User: The target is transcription elongation factor NusA from a Euryarchaeota archaeon.

Target sequence: MRMVRAPICEVCQRTDYLCTADEEKLKKGEISELDVEISRILYDLDSKYRIGGAVEFVRAYDMGSFILVLVRGEMGRLIGKRGRVLRAFRQAVGKPVRIVEVDVDVKKTVQDLFGNVRVVGVNKLYRQDGMMYRVVVPRKEIRYLSFPYPDVKRALELILDRPCEVAFI

Starting binder: HSSEEEQEELNEILERILEILEQIKEYLNEEADKAAEAGNDEGSKILREMADIVEYLQYLVIKFMLKNQ

In silico complex, binder last:
Amino acid sequence: MRMVRAPICEVCQRTDYLCTADEEKLKKGEISELDVEISRILYDLDSKYRIGGAVEFVRAYDMGSFILVLVRGEMGRLIGKRGRVLRAFRQAVGKPVRIVEVDVDVKKTVQDLFGNVRVVGVNKLYRQDGMMYRVVVPRKEIRYLSFPYPDVKRALELILDRPCEVAFI
Amino acid sequence: HSSEEEQEELNEILERILEILEQIKEYLNEEADKAAEAGNDEGSKILREMADIVEYLQYLVIKFMLKNQ
Repeated sequence: MRMVRAPICEVCQRTDYLCTADEEKLKKGEISELDVEISRILYDLDSKYRIGGAVEFVRAYDMGSFILVLVRGEMGRLIGKRGRVLRAFRQAVGKPVRIVEVDVDVKKTVQDLFGNVRVVGVNKLYRQDGMMYRVVVPRKEIRYLSFPYPDVKRALELILDRPCEVAFI
Repeated sequence: HSSEEEQEELNEILERILEILEQIKEYLNEEADKAAEAGNDEGSKILREMADIVEYLQYLVIKFMLKNQ
């Protein structure tokens, strides 16, 4: 049976114990305690909903108002029919969760972060100290923002690993 | 009574404020570019942080306009 992929091995997901290799990743900062917790929650959910190995949990961050969860692959497996997997995931985490697909078109990634706020576009701006992103959002869409703007802005720059500006049109 | 005219005047003022904030944000980013080019990395970082604060203020102004209209 194929499991949802995670940054810790299956044995570590299934137990309270970290193997030497995963403990070393934690000590080096390659994974966080939150990553371990999310991996274990996903293992339990996979047993019930058969999420499967077509999706990979990459990393999580606590943004204050929500948990940011970065994934690769078939993100819909973490949503489930009528959102039932996502609801169970949020319940297990105990805090709002925003799932964002990485290693795809940047507009898709940014749209995942913004949720119900429609993102018109994501452009590259070339500045003296390097490239930055310009995210274009209609002013009226701001009413649909579910999380404090500073948390979302910080998540945006974390995900894109570049300075970002938001243009309100 | 005159609340409709007062809303319209407030919206016009807020639109002008948003335009000014956009100009300030661009100015701060341009100054951050100049500071970085001159090797003043601390100054550049502060100027970009100020630009981010101005952007947050734009968000708050928009949020206010949407809530009261």

Advisor: All structures and outcomes here are model predictions, untested by experiment.

User: The first candidate changes the binder's E to Q at position 26, L to D at 66 and N to Y at 68. Only L66 has steady contacts, with the target's K140, I142 and R143. Is this a better or a worse binder?

Advisor: Neither; it is predicted to be comparable, so the starting design remains the running best. Q26 grazes the target's R127 and E165, and Y68 finds no partner. D66 keeps only R143, but forms a salt bridge with it that may offset the lost packing.

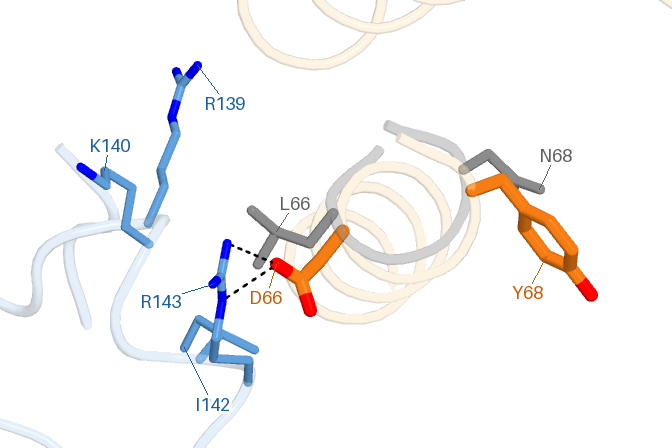
L to D at 66 and N to Y at 68 near the target's K140, I142 and R143, with old side chains gray, new ones orange and target residues blue. Only one of the repeated predictions is pictured each time, with dashes for its possible hydrogen bonds; the text follows the consensus of the predictions, so the two can differ.

User: Next come E to D at 26, E to D at 55 and L to A at 66. E55, in helix 2, hydrogen-bonds to the target's Y149 and V166 backbone, pairs with K153 and lies against E165. Is the binder improved?

Advisor: It appears not; predicted binding worsens sharply, with no reliable placement on the target. Aspartate may be too short for E55's partners, though alanine also removes packing surface at 66.

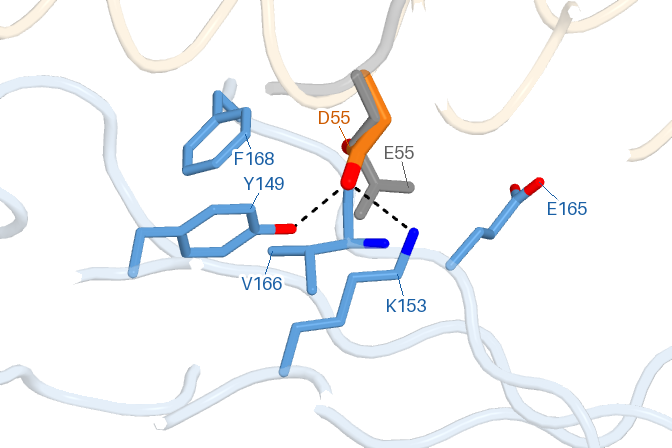
E to D at 55, with the target's Y149, K153 and V166.

User: Is binding preserved with E to H at 15, E to V at 37 and Y to F at 56? E15 pairs with the target's R139, E37 skims Q128, and Y56 rests on Y149 and P150.

Advisor: No, it is predicted to be greatly reduced, and the binding position becomes uncertain. Losing the R139 salt bridge could matter, but the three effects can't be separated.

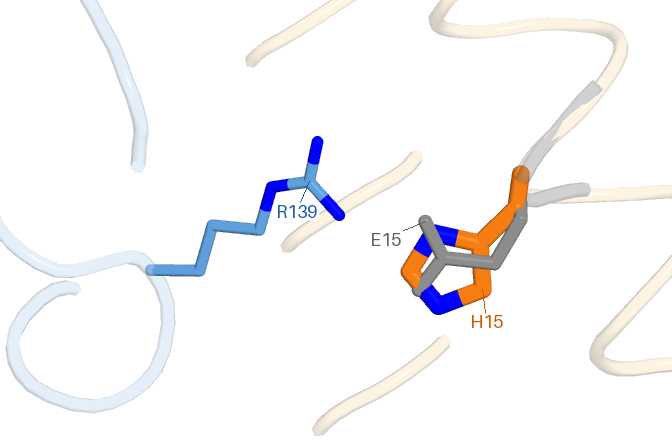
E to H at 15 beside the target's R139, overlaid on the earlier design's pose.

User: True or false: E to K at 37, D to E at 52 and Y to F at 59 would boost affinity. E37 grazes the target's Q128, D52 pairs with K153 near E157, and Y59 sits against I142, L145 and Y149.

Advisor: True, predicted affinity goes up, and this becomes the running best. K37 packs against the target's Q128, and F59 adds F168 to its partners, while E52 loses the K153 bridge. The binder's D33 also gains a hydrogen bond to the Q128 backbone. A ring without a hydroxyl may suit the greasy patch around 59, but no replacement can claim the gain alone.

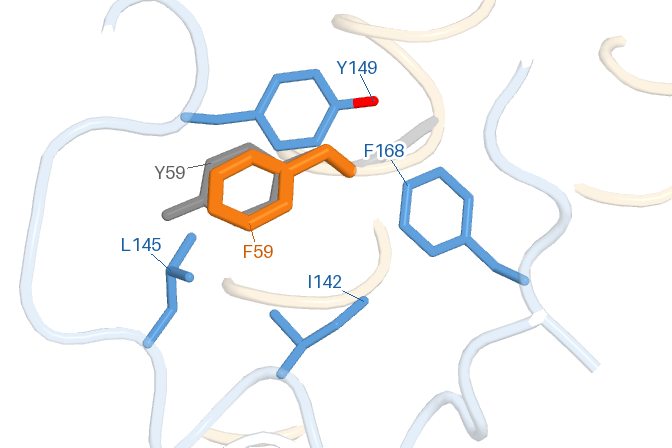
Y to F at 59 among the target's I142, L145, Y149 and F168.

User: Assess whether N to D at 29, K to R at 37 and L to N at 66 damage binding. N29 touches the target's R127, K37 touches Q128, and L66 covers K140, I142 and R143.

Advisor: They do; modelled binding suffers. D29 bridges to the target's R127 but approaches the like-charged E165, and R37 keeps Q128. N66 trades its packing for a hydrogen bond to the R139 backbone, perhaps poor compensation without the charge pairing aspartate offered.

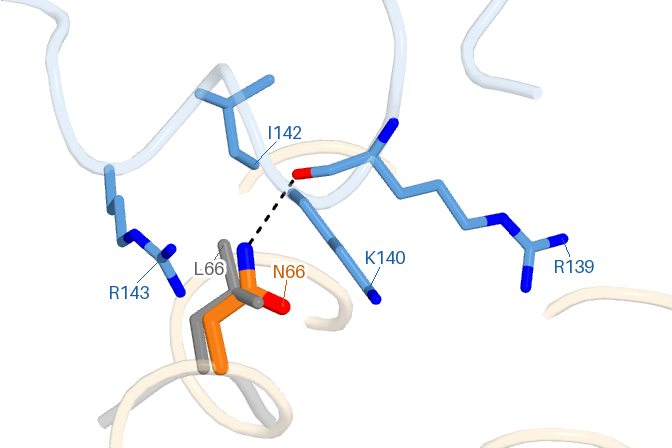
L to N at 66, with the target's R139, K140, I142 and R143.

User: Do D to E at 33, E to Q at 52 and E to W at 55 make a better or a worse binder? D33 binds the target's R127 and Q128, E52 lies near E157, and E55 links Y149, K153 and V166.

Advisor: A much worse one, by prediction. E33 loses the salt bridge to the target's R127, and Q52 makes only glancing contacts. W55 keeps the V166 backbone bond and packs against Y149 and F168, but loses the Y149 hydrogen bond and K153 bridge. Bulk seems a poor substitute for those polar links.

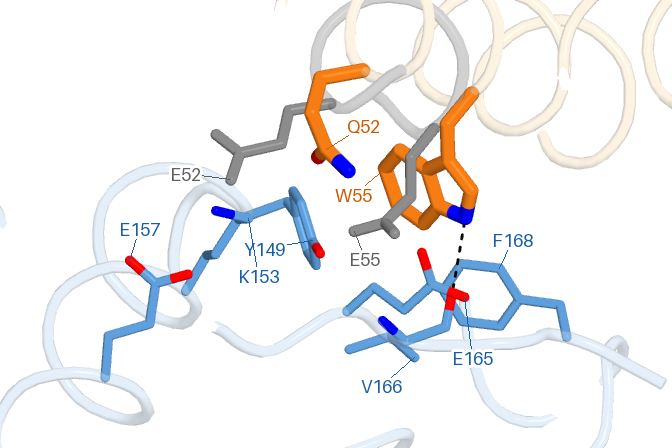
E to W at 55 and E to Q at 52, with the target's Y149, K153, E157 and V166.

User: Is the binder improved by K to R at 37 and R to F at 48? K37 meets the target's Q128, while R48 lies along R127 and pairs with D129.

Advisor: It appears not; predicted binding worsens. R37 still reaches the target's Q128, but F48 has no lasting contact, and the binder's N29, D33 and A36 lose packing on the same loop. The bridge to D129 probably helps hold that loop.

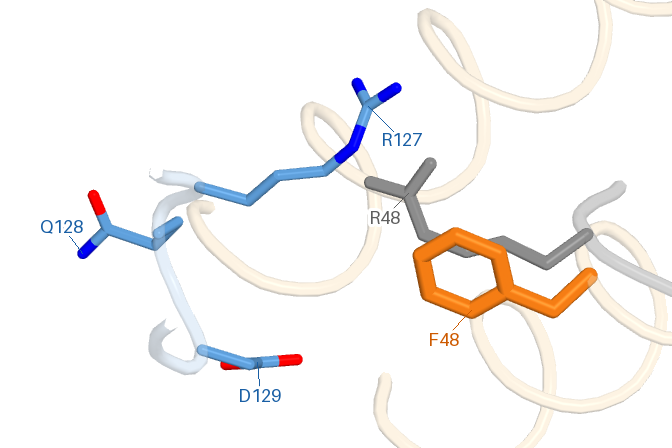
R to F at 48 by the target's R127, Q128 and D129.

User: Is binding preserved with L to R at 18, K to R at 25 and L to F at 66? L18 brushes the target's R139, K25 touches E165 and bonds to the V166 backbone, and L66 covers K140, I142 and R143.

Advisor: No, it is predicted to be reduced. R18 brings positive charge against the target's R139, R25 swaps the backbone bond for a bridge to E165, and F66 shifts to R139 and K140. Repulsion, the lost bond or the shifted packing could each contribute.

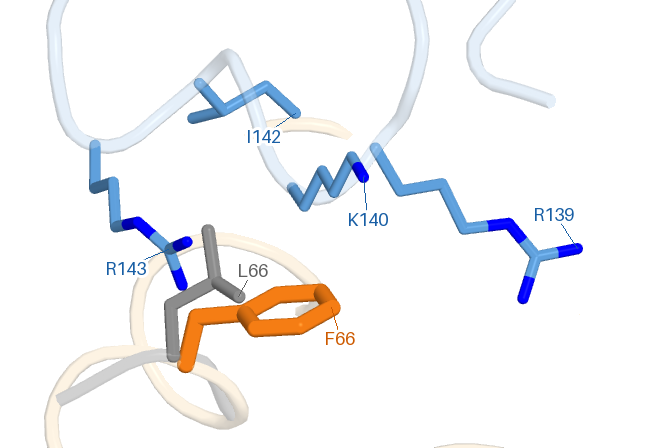
L to F at 66, with the target's R139, K140, I142 and R143.

User: True or false: K to I at 37, F to Y at 59 and I to T at 62 would raise affinity. K37 touches the target's Q128, F59 fills the patch of I142, L145, Y149 and F168, and I62 contacts R139, I142 and F168.

Advisor: False; predicted affinity drops steeply, and no dependable complex emerges. The starting design accommodates Y59, so suspicion falls more on I37 or on T62, which is small and polar for such hydrophobic surroundings.

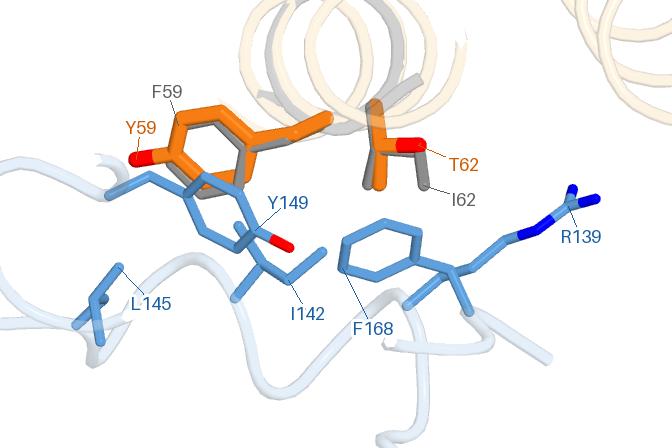
F to Y at 59 and I to T at 62 near the target's I142, L145 and F168, overlaid on the earlier design's pose.

User: Assess whether E to L at 55 and L to F at 66 damage binding. E55 bonds to the target's Y149, K153 and V166, and L66 rests on K140, I142 and R143.

Advisor: They do; predicted binding suffers badly. L55 merely leans on the target's E165 and F168, and F66 touches only R139. The binder's E52 picks up K153, but K25 loses its V166 backbone bond. Leucine's side chain cannot hydrogen-bond, which likely explains much of the loss.

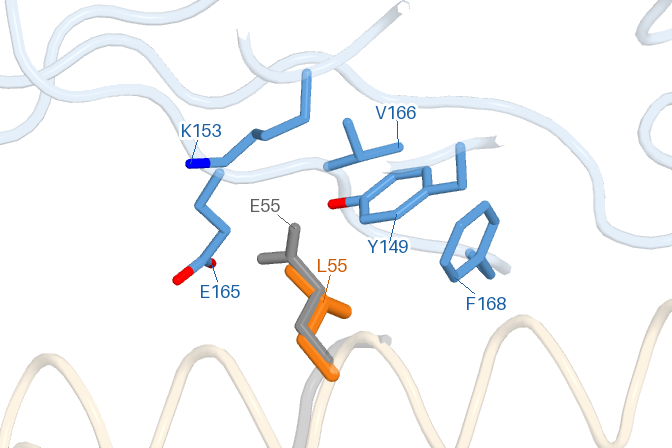
E to L at 55, with the target's Y149, K153, E165 and F168.

User: Do N to M at 29 and I to M at 62 give a better or a worse binder? N29 touches the target's R127, and I62 meets R139, I142 and F168.

Advisor: A worse one, the model suggests. Both methionines keep the same partners, so their contacts don't explain it. Elsewhere, the binder's K25 loses its bond to the target's V166 and R48 leaves R127, which may reflect a shifted fit.

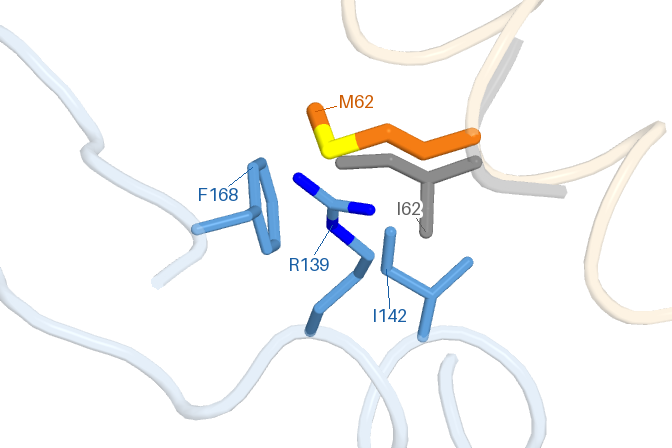
I to M at 62, with the target's R139, I142 and F168.

User: Is the binder improved by N to E at 29 and Q to W at 58? N29 lies against the target's R127, and Q58 against F168.

Advisor: It appears not; predicted binding is far worse, with no convincing docked arrangement. Tryptophan may crowd the target's strand at F168, or E29 may be repelled by E165.

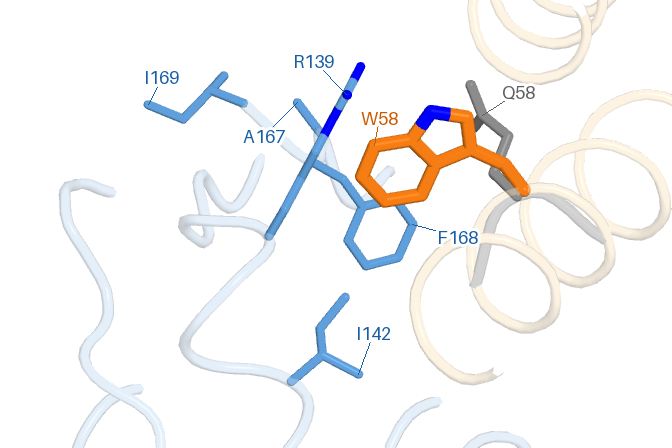
Q to W at 58 near the target's A167, F168 and I169, overlaid on the earlier design's pose.

User: Is binding preserved with K to R at 37, E to M at 55 and Q to F at 69? K37 contacts the target's Q128, E55 bonds to Y149, K153 and V166, and the terminal Q69 grazes R143.

Advisor: No, it falls heavily in the prediction. R37 retains the target's Q128, F69 holds nothing, and M55 only packs against V166. The binder's E52 again takes over K153, apparently too little to replace E55's network.

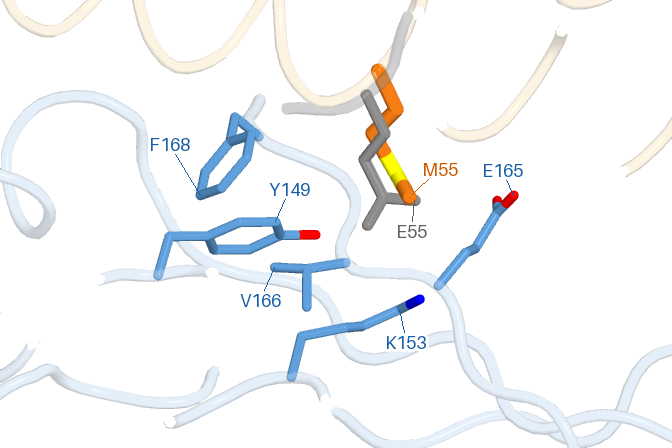
E to M at 55, with the target's Y149, K153 and V166.

User: True or false: R to S at 48, E to L at 55 and F to I at 59 would boost affinity. R48 pairs with the target's D129, E55 with K153, and F59 occupies the patch around I142 and L145.

Advisor: False; expected affinity goes far down, and the binder has no trustworthy position. Two salt bridges and an aromatic ring are removed together, probably weakening several footholds at once.

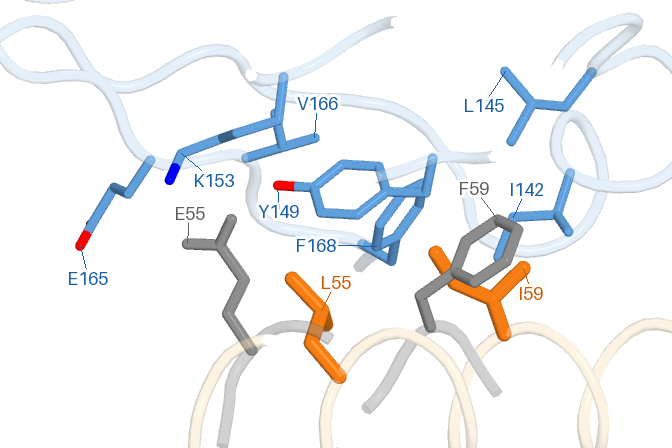
E to L at 55 and F to I at 59, with the target's I142, L145, Y149 and K153.

User: Assess whether L to Y at 18, D to F at 33 and E to M at 55 damage binding. L18 skims the target's R139, D33 binds R127 and the Q128 backbone, and E55 ties together Y149, K153 and V166.

Advisor: They do; computed binding suffers severely. Y18 just brushes the target's F168, F33 lies on Q128 and D129, and M55 lies on K153 and E165. Positions 33 and 55 both lose their salt bridges and hydrogen bonds, and packing alone seems unable to compensate.

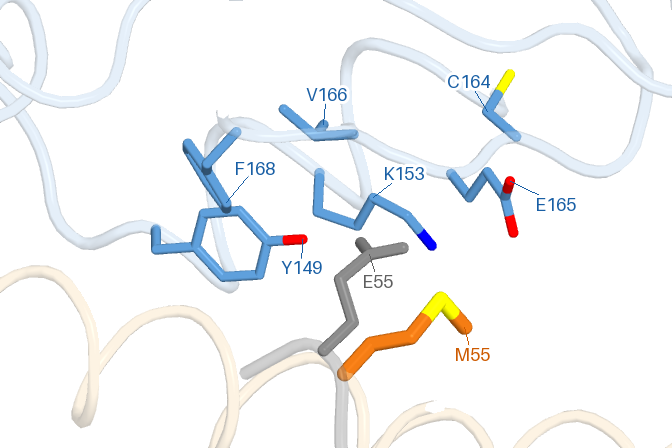
E to M at 55, with the target's K153, E165 and V166.

User: Do K to F at 25 and E to S at 55 make a better or a worse binder? Both original residues touch the target's E165 and bond to the V166 backbone, and E55 also holds Y149 and K153.

Advisor: A far worse one is predicted, with no settled binding mode. Phenylalanine has no polar group to offer the target's strand, and serine is probably too short to span E55's partners.

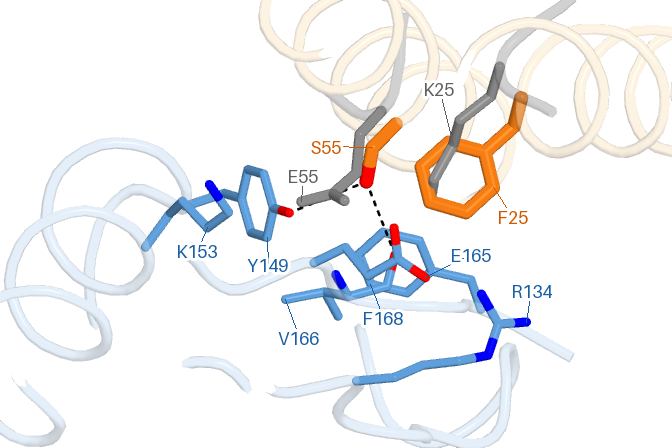
E to S at 55 and K to F at 25, with the target's Y149, K153, E165 and V166.

User: Is the binder improved by A to V at 36 and G to K at 43? A36, in helix 1, touches the target's Q128, while G43, in helix 2, has no steady contact.

Advisor: It appears so; predicted binding improves, and this becomes the running best. V36 covers the target's D129 as well as Q128, while the binder's N29 gains a hydrogen bond to R127 and E52 a bridge to K153. K43 stays off the target. Valine may fit the loop more snugly, and replacing glycine may steady the helix; either could be responsible.

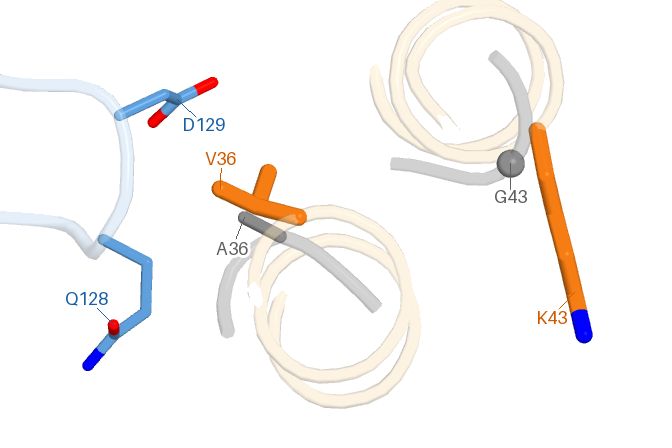
A to V at 36 and G to K at 43, with the target's Q128 and D129.

User: Is binding preserved with H to M at 1, R to K at 16 and N to D at 40? None of these has a steady target contact.

Advisor: Yes, it is predicted to be essentially preserved, and the running best is unchanged. The new residues also stay clear of the target, which likely explains the tolerance.

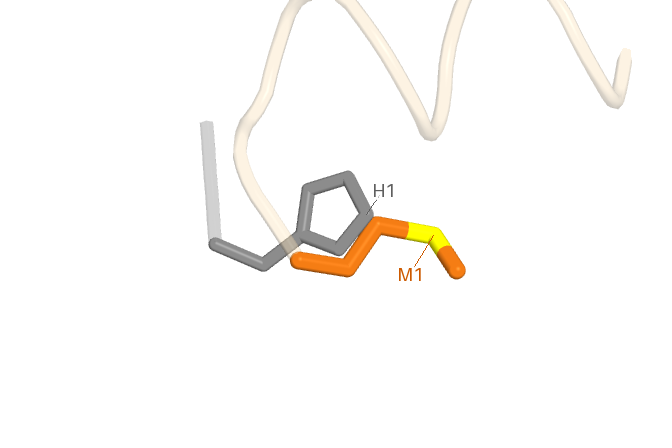
H to M at 1, with no target residue close enough to draw.

User: Which design is best overall?

Advisor: The one carrying V36, K37, K43, E52 and F59. It is predicted to bind better than the start, with a confidently modelled interface.

Its sequence: HSSEEEQEELNEILERILEILEQIKEYLNEEADKAVKAGNDEKSKILREMAEIVEYLQFLVIKFMLKNQ

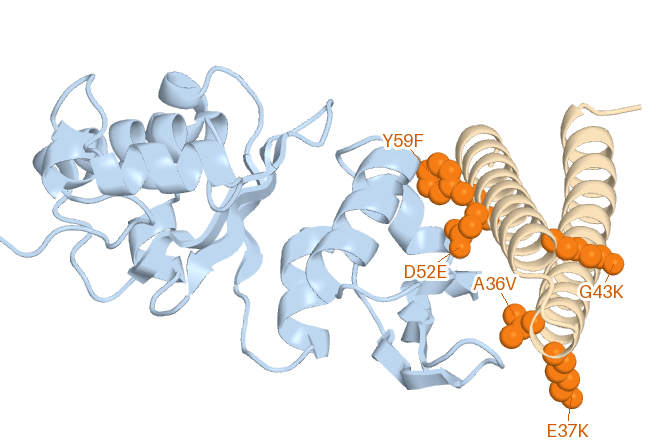
The final complex, with the target pale blue, the binder pale orange and side chains that differ from the start as orange spheres.

User: What does this target want from a binder?

Advisor: The predictions favor glutamate at binder position 55, reaching the target's Y149, K153 and V166 backbone, with E52 alongside. Every candidate replacing it fares far worse, though each has other replacements too. They also favor hydrophobic F59 and I62 against the target's I142 and F168, flanked by Y56 and Q58. Position 66 packs well as leucine and seems to tolerate aspartate paired with R143.

At the target's loop from R127 to D129, the favored binder residues are polar N29 and D33, compact V36, K37, and a positive R48 facing D129. Binder E15 and K25 supply contacts to the target's R139 and E165.

The predictions argue against trading these polar links for hydrophobic bulk, shortening 55, or putting positive charge beside the target's R139, and they suggest caution with large rings at 58 and 66. Because the replacements come in groups, each single-position preference remains an inference.